User: The target is a DUF6916 domain-containing protein from Geobacteraceae, possibly just one domain of it.

Target sequence: MTKLKKEDFEPHLATVFQVLPSGMEPVPVELVQVEDKSSAALEVFSLMFKGSTDNVFHHDTHRVRHGVMGELEIFLGPVHTGKLDAVYYQAIFSSPRG

Starting binder, a 94-residue minibinder: SRKFKVYVGGEEPPDPLSEEELRKVLRERIKKLREIVEKLPPLERYILEDLLDRAQYIVDNYPDLDKMVRDINNIFQSIKDQGLSDDLFYIKIV

Modelled complex:
């Protein structure tokens, strides 16, 4: 599987992924949203992950592991949500059409 | 050598760019975004400055142009999604 699609992640909603930030222990995050954001010019989808307020990692291209999907490379980092109980992380995958 | 088209607001660019010209355009875009971000409330500012720092690192240091373009396109869509920019900004390899 050389290109990740929204449909690859949809079966794994509510499951835990392990993010492997450089210099940190693995950080568990839960996939809580998969959303299509495509337009005429771009195929776009986003992932939202929920994590603990402990061990927050920065935006980077992270190695990520999942029990079914295996090892992934995902640009992932915190986004502002106004929610205080957790840190939410977003990944966006975009590809120009044509 | 490889060429790149930079689309802003969906408009077809006049001429393809070289690698060096692309990196210059991207640095200028990041600089303008930093000027907007520095005026935001502290928490929003901290988050978006971190994102722009990673964008800057990628533009300055990635030798693999396919990865650079992929990651930069993803970052700029994230920036748009977070409301920092209204225009559509993306790169195609020609």
């Amino acid at each position: 599987m050389t290109k990740l699609k929204k449909e690859d992640f949809e079966p794994h909603l509510a499951t835990v992924f392990q993010v492997l930030p450089s210099g940190m222990e693995p950080v568990p995050v839960e996939l809580v949203q998969v959303e299509d954001k495509s337009s005429a010019a771009l195929e776009v989808f986003s992932l939202m992950f929920k994590g603990s307020t402990d061990n927050v990692f920065h935006h980077d291209t992270h190695r990520v592991r999942h029990g079914v999907m295996g090892e992934l490379e995902i640009f992932l980092g915190p986004v502002h949500t106004g929610k205080l109980d957790a840190v939410y992380y977003q990944a966006i995958f975009s590809s120009p059409r044509g | 050598s490889r060429k790149f088209k930079v689309y802003v607001g969906g408009e077809e660019p006049p001429d393809p760019l070289s690698e060096e010209e692309l990196r210059k355009v991207l640095r200028e875009r990041i600089k303008k975004l930093r000027e907007i971000v520095e005026k935001l409330p502290p928490l929003e500012r901290y988050i978006l400055e971190d994102l722009l720092d990673r964008a800057q690192y990628i533009v300055d240091n990635y030798p693999d142009l396919d990865k650079m373009v992929r990651d930069i396109n993803n970052i700029f869509q994230s920036i748009k999604d977070q409301g920092l920019s209204d225009d559509l900004f993306y790169i195609k390899i020609v």

Where does the binder sit?

Advisor: Its second and third helices and second strand lie against target strands carrying Leu42, Phe75 and Ile92, and loops carrying His59 and His80. All structures here are computed rather than measured, as is every verdict on whether binding rises, falls or holds. Each design mutates the reference, the best binder so far.

User: Binder Asp81 forms a salt bridge with target Lys37, hydrogen-bonds to Gln90 and touches Ile92. Would mutating aspartate 81 to glutamate be preferred over the reference?

Advisor: No, the reference is predicted to bind better. Glu81 keeps the salt bridge but loses target Gln90 and Ile92. The shorter acid probably reaches both polar partners more easily.

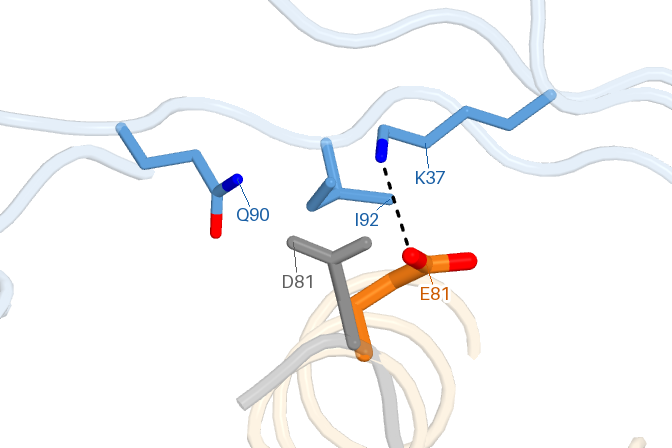
Aspartate 81 to glutamate near target Lys37, Gln90 and Ile92, with the old side chain gray, the new orange and target residues blue. The close-ups each come from a single predicted structure, whose polar contacts are dashed; a bond that most other predictions lack is treated as absent in the text.

User: Leu51, in the second helix, rests against target His59 and Phe75. Is binding better with leucine 51 to methionine?

Advisor: Yes, it is predicted to be better, and this becomes the reference. Met51 keeps only target His59, but binder Ile58 and Asp71 now reach target Phe75, and binder Ile47 reaches Pro78. Flexible methionine may let its neighbors settle closer.

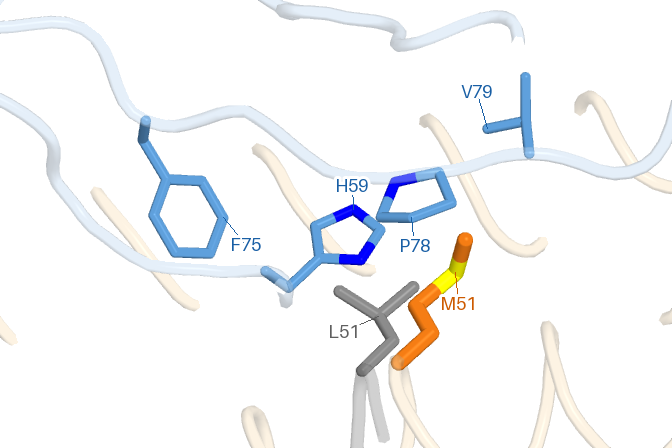
Leucine 51 to methionine, with target His59, Phe75, Pro78 and Val79.

User: Ser78, in the third helix, hydrogen-bonds to target Gln90. Would serine 78 to isoleucine bind weaker or stronger?

Advisor: Weaker, the prediction says. Ile78 trades the hydrogen bond for contact with target Phe75 and Ile92, while the neighboring contacts gained with Met51 disappear. Its bulk may disturb that arrangement.

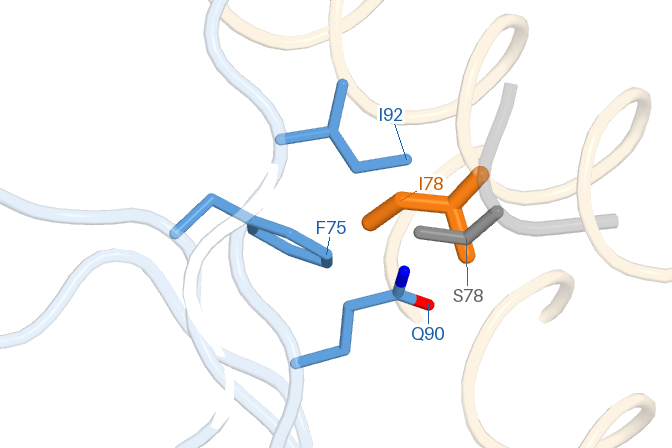
Serine 78 to isoleucine, with target Phe75, Gln90 and Ile92.

User: Leu88, in a binder loop, leans on target Leu42. True or false: leucine 88 to glutamate would cost binding.

Advisor: True, and the predicted loss is large. Glu88 still touches target Leu42 and hydrogen-bonds to Ser39, which probably cannot repay putting a charge against a hydrophobic side chain.

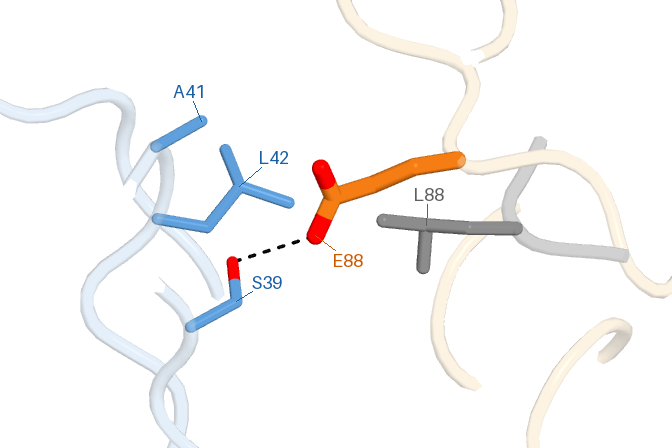
Leucine 88 to glutamate, with target Ser39, Ala41 and Leu42.

User: Binder Glu44 touches target His80, Arg54 pairs with target Asp60 and lies against His59 and Phe75, and Asp81 holds target Lys37 and Gln90. Together, are glutamate 44 to arginine, arginine 54 to leucine and aspartate 81 to leucine harmful or helpful?

Advisor: Very harmful, as modelled. Arg44 has no lasting contact, Leu54 touches target Asp60 and Phe75, and Leu81 touches Lys37 and Ile92. Both leucines give up salt bridges, but no single mutation can be blamed.

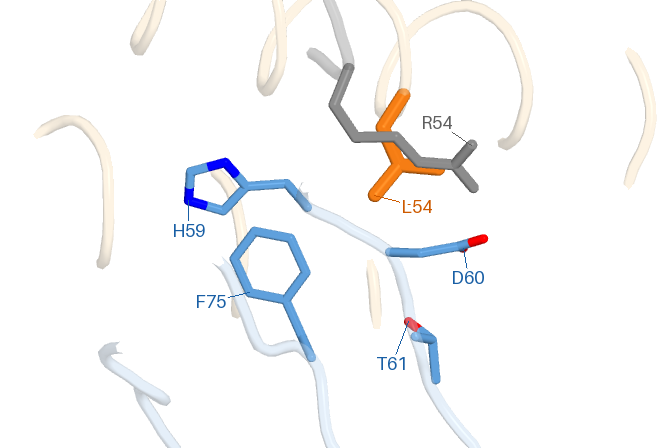
Arginine 54 to leucine, with target His59, Asp60, Thr61 and Phe75.

User: Binder Asp50 hydrogen-bonds to target His58 and His59, Ile58 touches target Phe75, and Asn74 hydrogen-bonds to target Ile92 and Ser94. Would a design with aspartate 50 to glutamate, isoleucine 58 to valine and asparagine 74 to phenylalanine be preferred?

Advisor: No, the reference is predicted to bind far better. Glu50 keeps both histidines, but Val58 falls short of the target, and Phe74 lies against target Phe93 and Ser94 without hydrogen bonds. Either loss could matter, as an amide suits exposed backbone in a way a phenyl ring cannot.

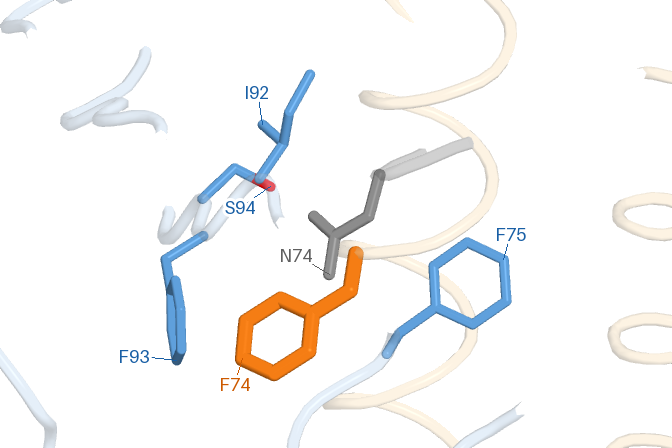
Asparagine 74 to phenylalanine, with target Phe75, Ile92, Phe93 and Ser94.

User: Binder Arg54 still contacts target His59, Asp60 and Phe75. Is binding better with arginine 54 to isoleucine alone?

Advisor: No, it is predicted to be much worse. Ile54 keeps target His59 and Phe75 but loses the Asp60 salt bridge, and binder Ile58 leaves Phe75. A branched side chain may crowd this spot while offering no compensating charge.

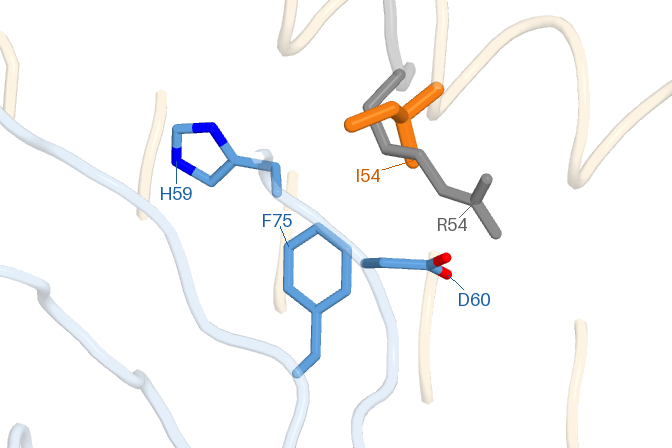
Arginine 54 to isoleucine, with target His59, Asp60 and Phe75.

User: Binder Ile75 sits against target His59 and Phe75. Would isoleucine 75 to valine bind weaker or stronger?

Advisor: Much weaker, by prediction. Val75 reaches only target Phe75, and binder Ile58 and Asp71 lose that ring. Removing one carbon probably loosens a tight hydrophobic cluster.

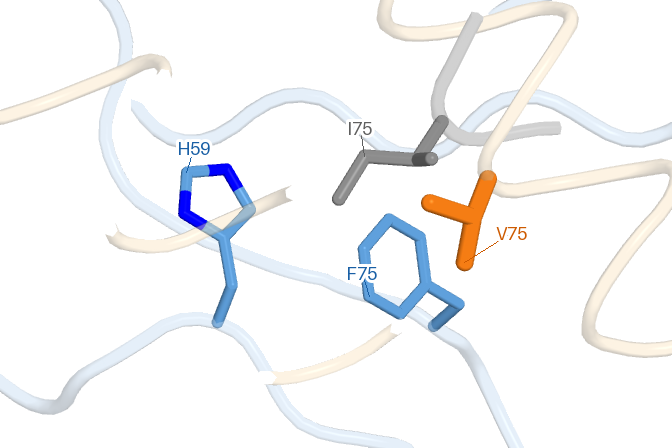
Isoleucine 75 to valine, with target His59 and Phe75.

User: Tyr90, on the binder's second strand, covers target Ala41, Leu42 and Pro96. True or false: tyrosine 90 to glycine would cost binding.

Advisor: True, a large loss is expected. Gly90 makes no lasting contact, binder Leu88 leaves target Leu42, and binder Lys92 leaves Pro96. The ring seems to anchor this whole edge, and glycine may also destabilize the strand.

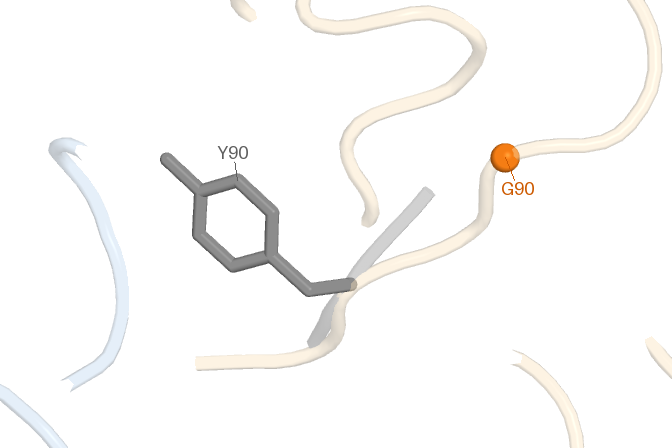
Tyrosine 90 to glycine, with the old binder laid onto the new pose and no target residue close enough to draw.

User: Binder Ile47 touches target Pro78, Val79 and His80, Gln77 touches target Ile92, and Ser78 bonds to target Gln90. Together, are isoleucine 47 to tyrosine, glutamine 77 to alanine and serine 78 to isoleucine harmful or helpful?

Advisor: Helpful in the prediction, so all three enter the reference. Tyr47 and Ala77 keep their predecessors' partners, Ile78 meets target Phe75 and Ile92, and binder Met51 regains Phe75. Ile78 alone is unfavorable, so the gain presumably depends on the broader ring at 47, the smaller neighbor at 77, or both.

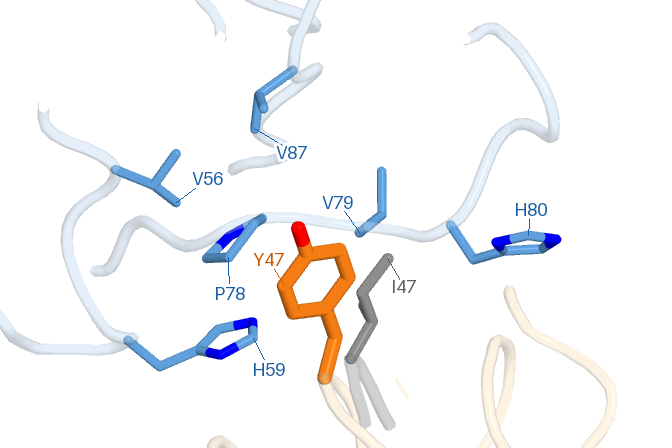
Isoleucine 47 to tyrosine, with target Val56, His59, Pro78, Val79, His80 and Val87.

User: Binder Leu43 rests on target His80. Would leucine 43 to glutamate be preferred?

Advisor: No, the reference is predicted to bind better. Glu43 still touches target His80 and adds a backbone hydrogen bond, but binder Asp50 loses its bonds to His59, and binder Asp71 comes near the like-charged target Asp60. The mutation may shift the binder unfavorably.

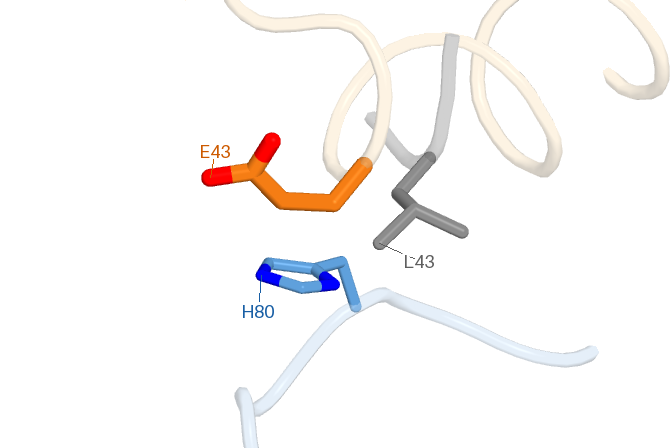
Leucine 43 to glutamate, with target His80.

User: Binder Arg54 now pairs with target Asp60 and touches Phe75. Is binding better with arginine 54 to glycine?

Advisor: Yes, it is predicted to be better, making this the reference. Gly54 only grazes target His59 and Phe75, but binder Asp50 and Met51 engage His59 more fully and binder Ile58 returns to Phe75. Removing the side chain apparently lets the helix approach, outweighing the salt bridge. Isoleucine loses that bridge without freeing the space.

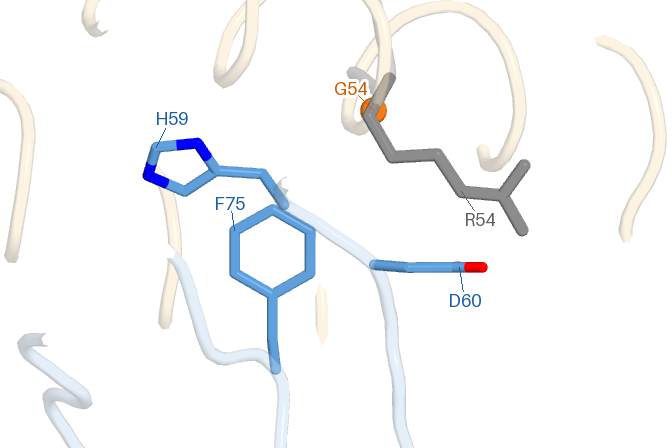
Arginine 54 to glycine, with target His59, Asp60 and Phe75.

User: Binder Leu43 touches target His80, Asp50 bonds to target His58 and His59, and Asp71 bonds to target Thr61. Would leucine 43 to glutamine, aspartate 50 to glycine and aspartate 71 to leucine together bind weaker or stronger?

Advisor: Weaker, according to the model. Gln43 keeps just a backbone hydrogen bond to target His80, Gly50 scarcely reaches His59, and Leu71 touches Thr61 without bonding. Losing the aspartates' hydrogen bonds is a plausible cause, though the effects cannot be separated.

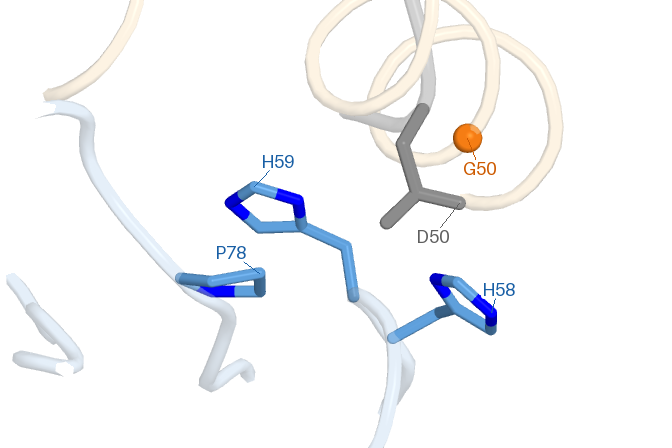
Aspartate 50 to glycine, with target His58, His59 and Pro78.

User: Binder Arg70 forms a salt bridge with target Glu73. True or false: arginine 70 to lysine would cost binding.

Advisor: True, the computed loss is large. Lys70 keeps the charge but hardly reaches target Glu73. Arginine's longer reach and broad guanidinium group probably suit this gap.

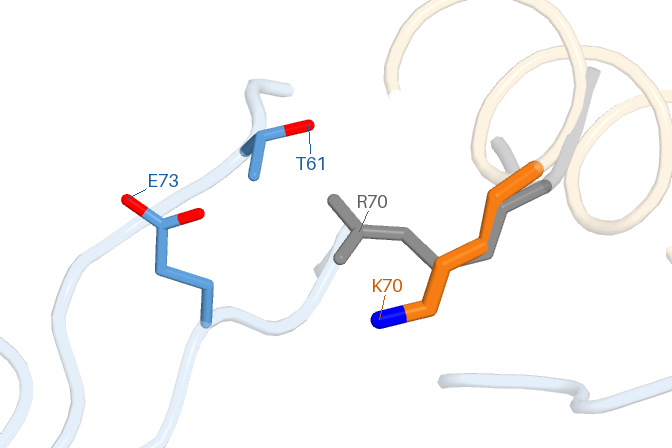
Arginine 70 to lysine, with target Thr61 and Glu73.

User: Binder Gly54 only brushes target His59 and Phe75. Is glycine 54 to asparagine harmful or helpful?

Advisor: It is predicted to be very harmful. Asn54 bonds to the backbone of target His59 and touches Phe75, but binder Met51 loses its His59 bond, Ile58 loses target Phe75, and Tyr47 loses His80. Even a modest side chain seems to wedge the helix away.

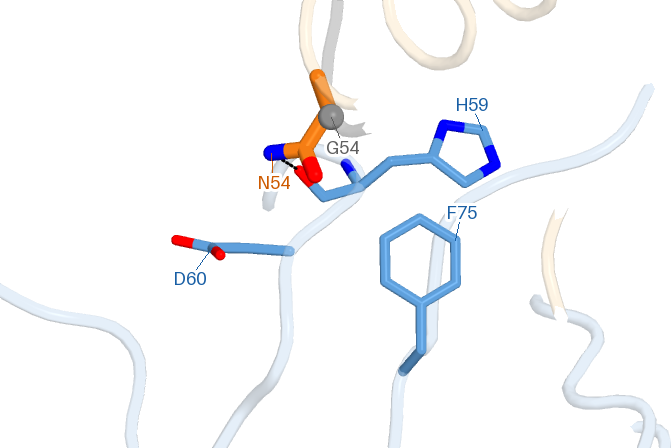
Glycine 54 to asparagine, with target His59, Asp60 and Phe75.

User: Binder Leu88 still leans on target Leu42. Would leucine 88 to phenylalanine be preferred?

Advisor: No, the prediction favors the reference. Phe88 keeps target Leu42, but binder Tyr90 loses Ala41 and binder Lys92 loses its bond to the backbone of target Arg97. The larger ring may displace the nearby strand.

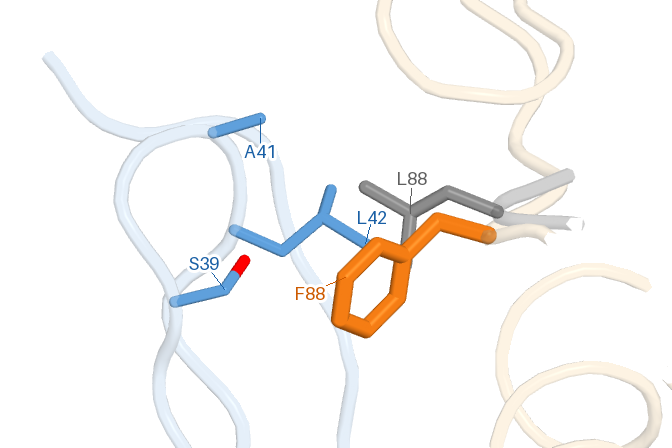
Leucine 88 to phenylalanine, with target Ser39, Ala41 and Leu42.

User: Binder Ile58 touches target Phe75. Is binding better with isoleucine 58 to serine?

Advisor: No, it is predicted to be far worse. Ser58 makes no lasting target contact, and other contacts hold. Like valine, serine is probably too short to reach the ring.

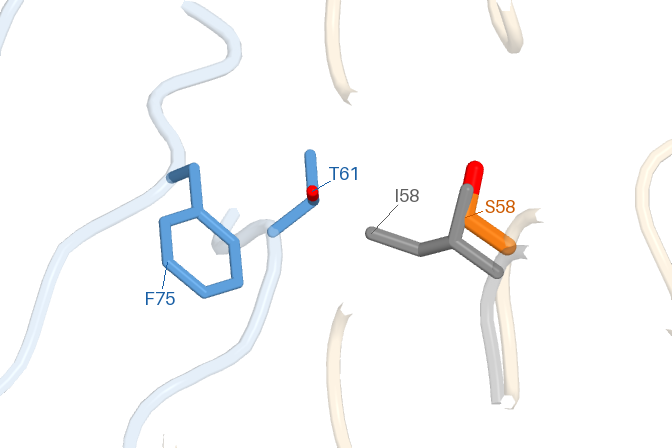
Isoleucine 58 to serine, with target Thr61 and Phe75.

User: Which design is best overall?

Advisor: The one carrying isoleucine 47 to tyrosine, leucine 51 to methionine, arginine 54 to glycine, glutamine 77 to alanine and serine 78 to isoleucine. It is predicted to bind far better than the start, with a confidently modelled interface.

Its sequence: SRKFKVYVGGEEPPDPLSEEELRKVLRERIKKLREIVEKLPPLERYYLEDMLDGAQYIVDNYPDLDKMVRDINNIFAIIKDQGLSDDLFYIKIV

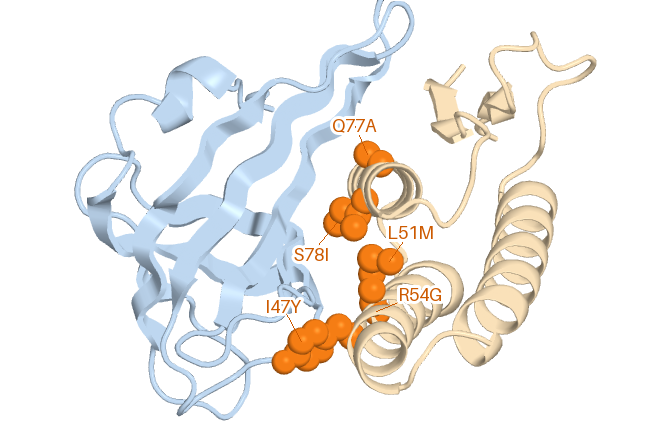
The whole final complex, with the target pale blue, the binder pale orange and side chains that differ from the start as orange spheres.

User: What does this target want from a binder?

Advisor: The predictions favor close hydrophobic packing around target Phe75, from binder Met51, Ile58 and Ile75, with glycine at 54 apparently leaving room. Binder Ile78 is favored only in company with Tyr47 and Ala77. At the edges, they favor leucine at 43 against target His80, and leucine at 88 with tyrosine at 90 over target Leu42.

Among polar positions, they favor binder Arg70 for target Glu73 and the short Asp81 for target Lys37 and Gln90. Binder Asp50, Asp71 and Asn74 supply hydrogen bonds worth keeping, though that evidence comes from combined mutations.

They disfavor shortening binder positions 58, 75 or 90, placing acids at 43 or 88, enlarging 88, and filling 54. A new contact rarely pays when the residues around it lose theirs.